# Shaping a minibinder for a Copia-like N-terminal domain

The starting design is an 89-residue minibinder that lays its second and third helices against the target, a retrotransposon Copia-like N-terminal domain-containing protein from Pentapetalae. Nothing here comes from the lab: structures and outcomes alike are computed.

Target: MLTNTMASSAPVPTNLHSHASSVPLLNGTNFSEWRENVEFTLGVLDLDLALTSEKPPELNDKSTKEDKELHKLWEKSNRLSLMFMRMTISANIKSSLLQRN

Starting design: SPEIERDLDEIVRELQETLDLIDEFDRKFPGPSPEAIQQRDDVVDLLGAVALLIAAIRANDDDDERAILVELAKWLIKHLKRFARNLVN

Modelled complex:
């Protein structure tokens, strides 16, 4: 009987750092393309909710299961989308500005 | 270009408003959670990037390049102000 060898192609959990590294470096001429890649990546990771919707109302004892799940997803999106923007924007902008001549 | 100068004035005003929100956060929440500290620090770092963009726009003589930098700064400060507001609220 053949045993399945551990394959490097097994599904990998989303890694924010790895996805940030795949976004093209920002420069003075590629903002539109860069913006589209950032927004697409956040959408694929389901992290764009906080960029496109208001903070949901505070939870209370009348909150439904759906209300609690939305709040959880929104909070995750808010934290991780900001971290993603920090990872892809700050370093890239500084590098791009230093290379302007 | 008058539109670029008007947009730059707006970016500067939005930057100051966002810094005021960070100052409000720092006064209102002594001893915040590690996660809130991280979010606050990320916003502050990105506000530094907006300041660099403002300086680059002011130094640039090419209106086409200035327009690109203005669009980036406008997009960035819009999101940073929202993140800062979320920290306070």
């Amino acid at each position: 009987m053949l045993t399945n060898t551990m394959a490097s192609s097994a599904p990998v959990p989303t890694n924010l750092h790895s996805h940030a590294s795949s976004v093209p470096l920002l420069n003075g001429t590629n903002f539109s393309e860069w913006r589209e890649n950032v927004e697409f990546t956040l959408g694929v990771l389901d992290l764009d909710l906080a960029l496109t919707s208001e903070k949901p109302p505070e939870l209370n004892d009348k909150s439904t299961k759906e209300d609690k799940e939305l709040h959880k997803l929104w909070e995750k999106s808010n934290r991780l989308s900001l971290m993603f923007m920090r990872m892809t924007i700050s370093a890239n902008i500084k590098s791009s500005l230093l290379q302007r001549n | 270009s008058p539109e670029i100068e008007r947009d730059l004035d707006e970016i500067v005003r939005e930057l100051q408003e966002t810094l005021d929100l960070i100052d409000e956060f720092d006064r209102k929440f002594p001893g915040p959670s590690p996660e809130a500290i991280q979010q606050r620090d990320d916003v502050v770092d990105l506000l530094g990037a907006v300041a660099l963009l403002i300086a680059a726009i002011r130094a640039n003589d090419d209106d086409d390049e200035r327009a690109i930098l203005v669009e980036l700064a406008k997009w960035l400060i819009k999101h940073l102000k929202r993140f800062a507001r979320n920290l306070v609220n």

On the binder's helix 2, L46 rests among target M85, R86, I89 and S90, while D42 and D45 form salt bridges with target R86 and K94. On helix 3, W75 lies against target F31, W34 and R35 and hydrogen-bonds to target E39, and F83 covers target L51, L82 and M85.

Every swap is in the binder, and each variant is compared with the running best, initially the starting design.

## The middle of helix 2 and the edge of helix 3

If we introduce L46E and E71K, should we expect the binder to improve?

Prediction: No, expect a large decline. The variant cannot be placed reliably on the target. Binder L46 sits against the greasy target M85 and I89, where burying a glutamate is probably costly. E71K also reverses a charge beside target F31, so either swap could be responsible.

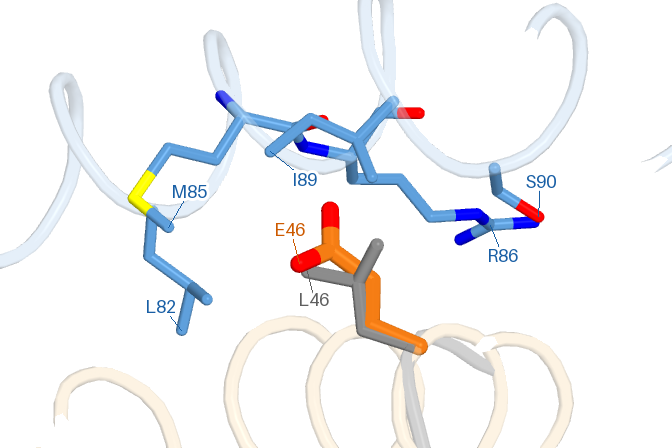
L46E laid onto the earlier pose near target M85, R86 and I89, with the old side chain gray, the new one orange and target residues blue. These views use one predicted model apiece and draw its polar contacts as dashes; some don't hold up in repeat predictions, and the text doesn't count them.

Is the D42Q and E71F variant affinity-enhancing, affinity-reducing or neutral?

Prediction: Affinity-reducing. Binder Q42 still touches target L82 and R86 but has no charge for the salt bridge. Binder F71 meets target F31 just as the glutamate does. Losing the bridge, or either acidic side chain, may outweigh the new contacts that binder L52 and L69 make with target L98 and L97.

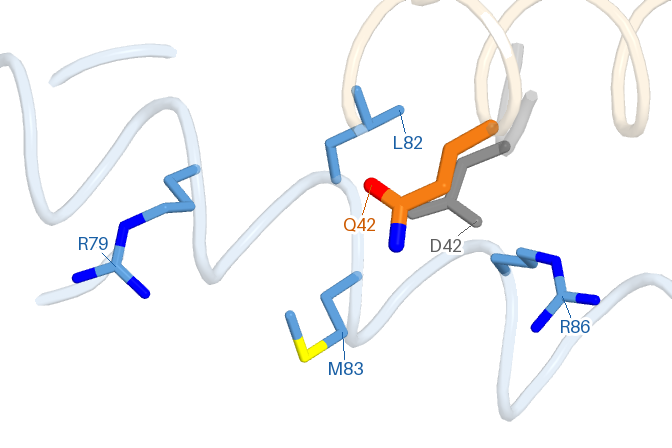
D42Q beside target L82 and R86.

## Around the target's G28 and L97

Does binding get worse or better with A56E, E65R and L72M?

Prediction: Better, most likely. Binder E56 reaches target L98, where alanine only grazes L97. Binder R65 gives up a salt bridge with target R100, now a nearby like charge, but hydrogen-bonds to the backbone of target G28 and Q99. Flexible M72 keeps target F31 and trades L26 and W34 for L97. Together the swaps may secure this end of the interface, and all three enter the running best.

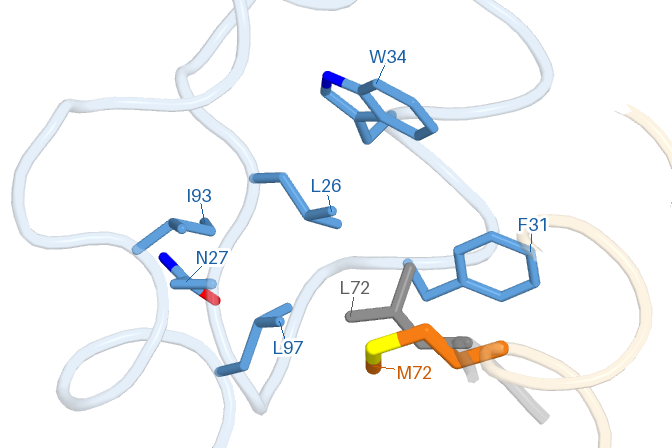
L72M among target L26, F31, W34 and L97.

In which direction do G48L, R65Q and E71K shift affinity?

Prediction: Downward; affinity likely drops sharply. Binder L48 adds a contact with target K94, and K71 stays against target F31. The shorter Q65, however, loses both backbone hydrogen bonds and only brushes target G28. That loss may matter, though E71K has now appeared in two large declines.

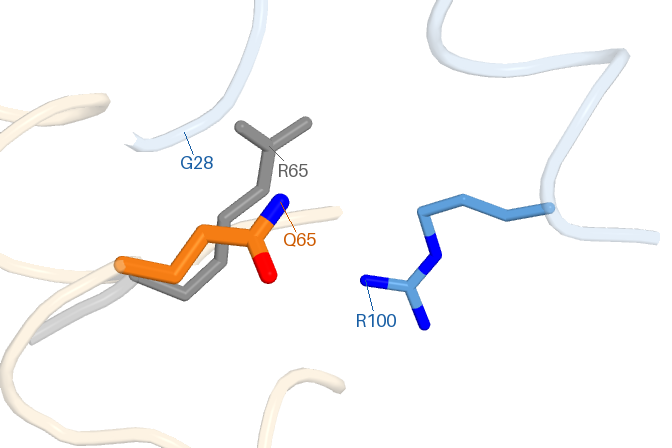
R65Q near target G28 and R100, with the old binder laid onto the new pose.

Should we expect L69I and L76V to improve the binder?

Prediction: No, expect a decline. Binder position 69 loses its faint contact with target L97, while position 76 moves from skimming target M85 to touching I89. Binder R65 also lets go of target G28. Isoleucine and valine branch close to the backbone and suit helices less well than leucine, which may unsettle helix 3.

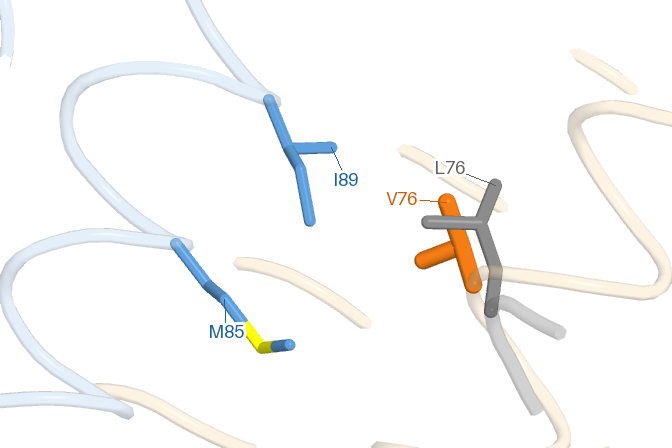
L76V beside target M85 and I89.

## Across the central helices toward the target's W74

How does the D42E and W75F variant classify: enhancing, reducing or neutral?

Prediction: Neutral. Binder E42 keeps its contacts with target L82 and R86, but not the salt bridge. Binder F75 stays against target F31, W34 and R35, losing M85 and the hydrogen bond to E39. Neither polar link seems essential, although a new hydrogen bond from binder N86 to target N78 may compensate. Neither swap is kept.

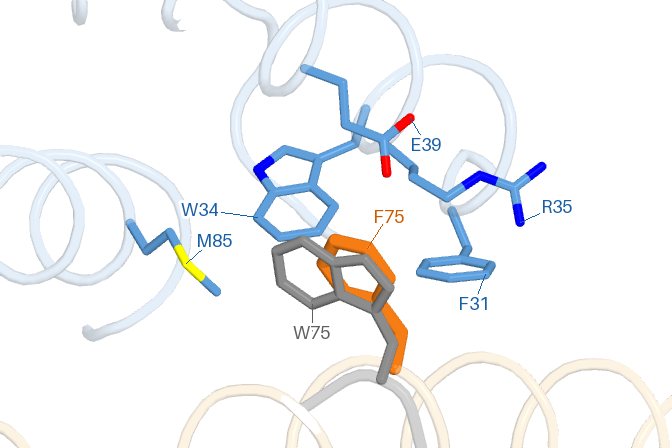
W75F among target F31, W34, R35, E39 and M85.

Is binding worse or better with D42M, L46K and E71I?

Prediction: Much worse, most likely. No dependable binding position emerges. Binder position 42 loses the charge that pairs with target R86, while K46 would put a positive charge between that arginine and the nonpolar target I89. This looks unfavorable, but it cannot be separated from replacing binder E71 beside target F31.

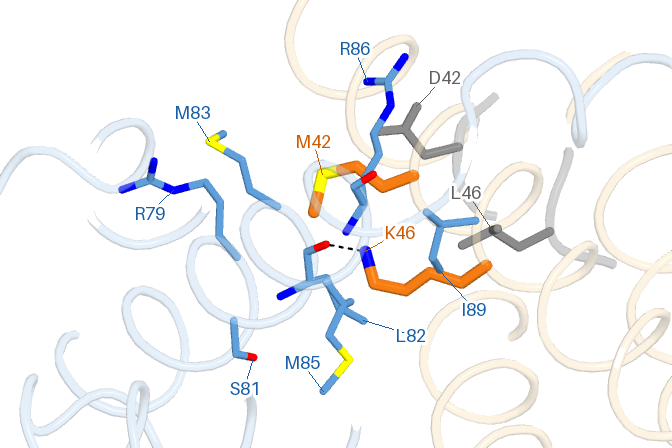
L46K and D42M near target L82, M85, R86 and I89.

Which way do G48E and R82Y move affinity?

Prediction: Downward; affinity likely drops. Binder position 48 makes no lasting target contact before or after. Binder R82 hydrogen-bonds to target N78 and the backbone of A50, and tyrosine replaces both links with one to the backbone of target S53. Arginine's reach and multiple donors may suit this site better.

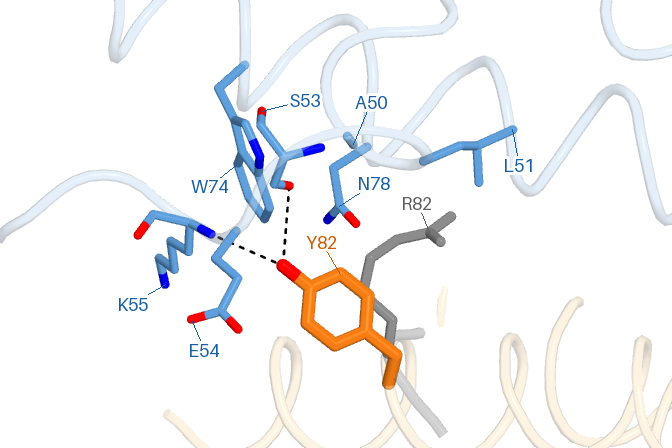
R82Y near target A50, S53 and N78.

If we introduce E71R and R82F, should the binder improve?

Prediction: No, expect a large decline. Binder F82 leans on target L51 and E54, but its ring cannot replace arginine's hydrogen bonds. Binder R71 keeps touching target F31. Both aromatic swaps at 82 accompany declines, as does every swap at 71, although the contacts do not explain why glutamate would be preferred there.

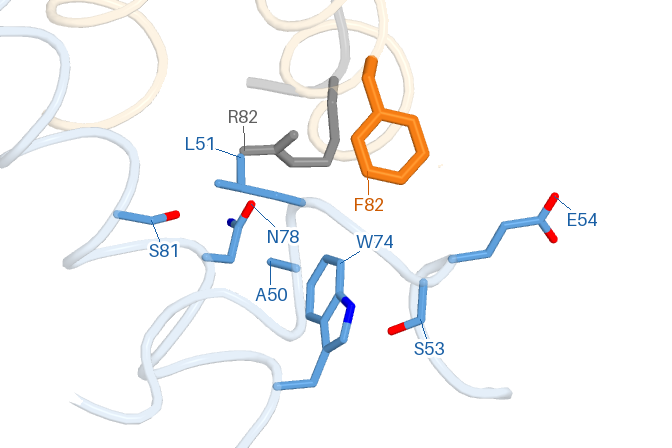
R82F near target A50, L51, E54 and N78.

Are R65E and N86D together affinity-enhancing, affinity-reducing or neutral?

Prediction: Strongly affinity-reducing. The variant has no trustworthy modelled placement. In the running best, binder N86 touches target W74 and hydrogen-bonds to target K55 and E75. Aspartate lacks the amide's donor and could repel that glutamate. R65E also removes the side chain that bonds to the target backbone, but the starting design docks with E65, which casts more suspicion on D86.

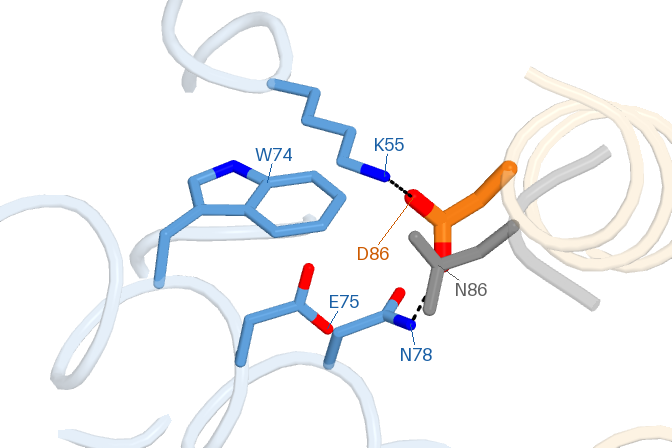
N86D near target K55, W74 and E75.

## The target's F31 and W34 patch and the facing helix

Does binding get worse or better with A49V and W75Y?

Prediction: Better, most likely. Binder V49 reaches target I93, whereas alanine only skims L97. Binder Y75 keeps a ring against target F31, W34 and R35, and its hydroxyl can preserve the hydrogen bond to target E39. It gives up target M85, which binder H79 now touches, and binder E35 gains a salt bridge with target R79. Both swaps join the running best, with the credit undivided.

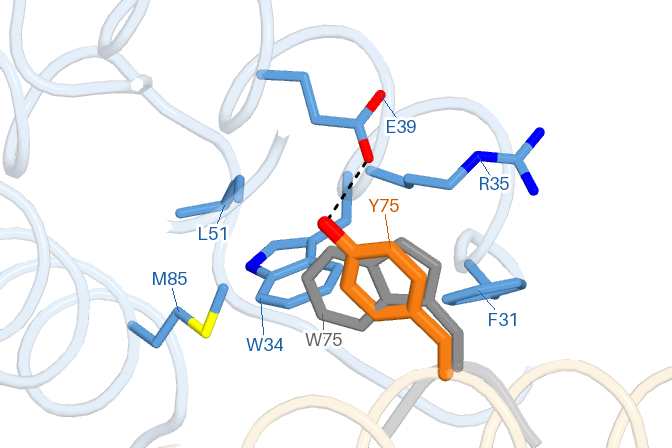
W75Y among target F31, W34, R35, E39 and M85.

In which direction do L46N, L53F and Y75R shift affinity?

Prediction: Downward; affinity likely falls steeply. The computed placement becomes unreliable. The swaps put a polar amide against target I89, a bulkier ring against target L97 and a positive charge beside target R35. They also remove the aromatic ring at binder position 75. Any of these could disturb the fit.

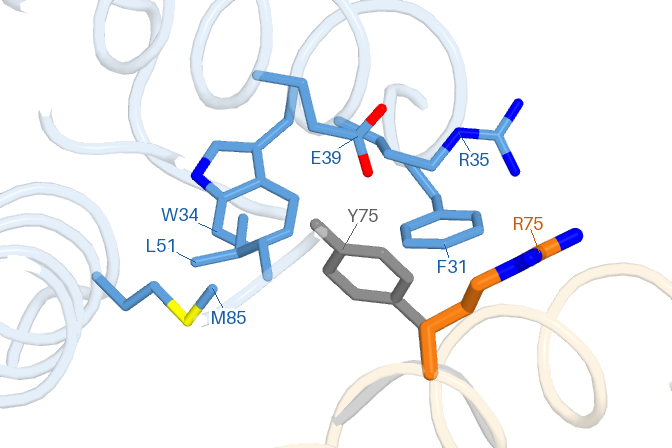
Y75R laid onto the earlier pose near target F31, W34, R35 and E39.

Should we expect an improvement from L52A and Y75W?

Prediction: No, expect no meaningful change. Binder A52 still touches target K94. Tryptophan at 75 regains target M85 and keeps the hydrogen bond to target E39. The two rings look roughly interchangeable, hinting that A49V matters in the earlier gain, though L52A clouds the comparison. The running best stands.

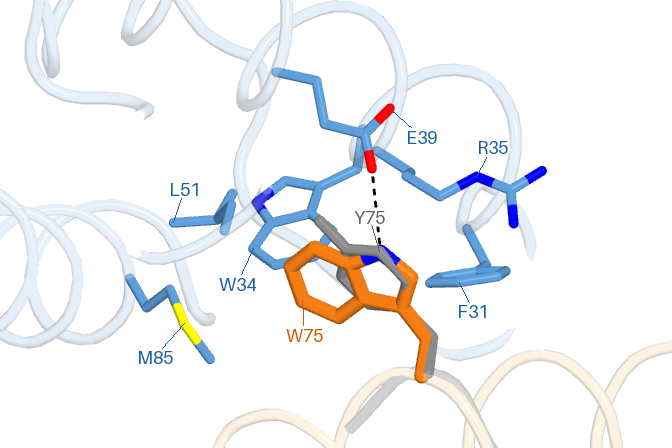
Y75W among target F31, W34, E39 and M85.

## From the target's R100 to the center

Is the L52S, E56L and R65K variant enhancing, reducing or neutral?

Prediction: Neutral. Binder S52 stays against target K94. Binder L56 trades the salt bridge that E56 now makes with target R100 for nonpolar contacts with target L97 and L98. Binder K65 loses the hydrogen bond to target G28 and only grazes R100. Gains and losses may cancel, or a positive charge at 65 may matter more than that bond. None is carried forward.

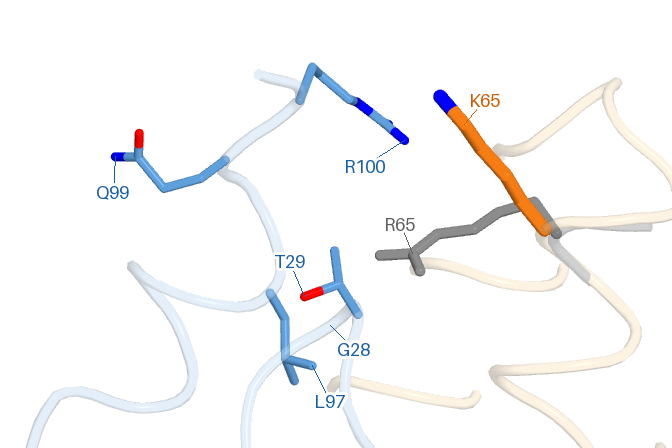
R65K near target G28 and R100.

Do L46W, H79L and N86V make binding worse or better?

Prediction: Much worse, most likely. Binder W46 extends beyond target I89 to L26, W34, M85 and R86, and binder L79 keeps histidine's contacts with target L51 and M85. Binder V86 stays on target W74 but cannot hydrogen-bond to K55 or E75, and binder R82 loses its bond to target N78. The bulky tryptophan may crowd the center, or the lost polar links may outweigh the added contact.

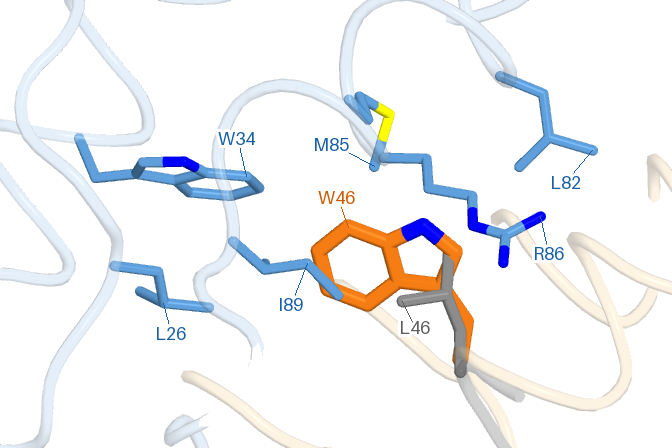
L46W among target L26, W34, M85, R86 and I89.

Which way do N60L and L69V move affinity?

Prediction: Downward; affinity likely drops. Binder N60, in a loop, and L69 only skim target R100 and L97 respectively, and neither replacement holds a target contact. Binder R82 also slips away from target W74. Such small changes explain little, so an effect on the binder's own loop or helix is plausible.

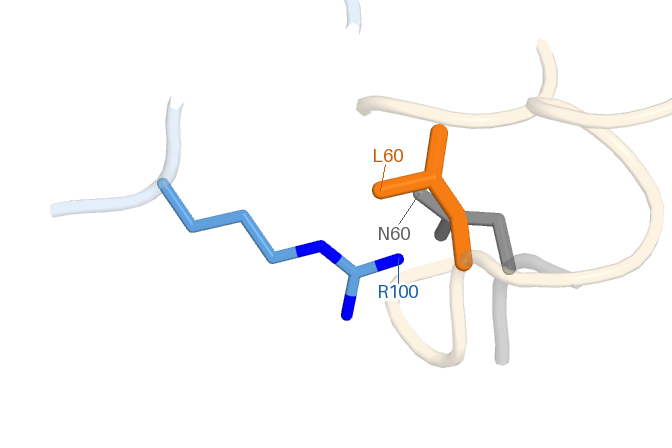
N60L near target R100.

## The whole interface

The best design overall carries A49V, A56E, E65R, L72M and W75Y. It is predicted to bind far better than the start, with a confidently modelled interface.

Final design: SPEIERDLDEIVRELQETLDLIDEFDRKFPGPSPEAIQQRDDVVDLLGVVALLIAEIRANDDDDRRAILVEMAKYLIKHLKRFARNLVN

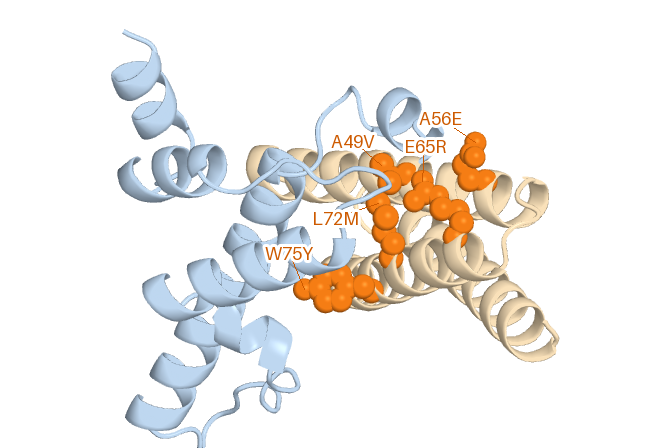
The final complex, with the target pale blue, the binder pale orange and side chains that differ from the start as orange spheres.

No swap is tested alone, so these preferences are inferences. The predictions favor a nonpolar center of moderate bulk: binder L46, V49 and L53 against target I89, I93 and L97, with M72 against target L26 and F31. The untested binder V43 and F83 cover target L82. Binder position 75 suits an aromatic ring against target F31 and W34, with tyrosine, tryptophan and phenylalanine all appearing workable.

Around that center, the predictions favor binder R82 and N86 for hydrogen bonds to target A50, N78, K55 and E75. They also favor a long positive side chain at binder position 65, near target G28, and an acid at 42, facing target R86. Binder positions 52 and 56 look more forgiving.

The swaps to avoid are those that accompany predicted declines: charged, polar or very bulky residues at binder position 46, replacing E71 or G48, arginine at 75, aromatics at 82, aspartate or valine at 86, and isoleucine or valine at 69.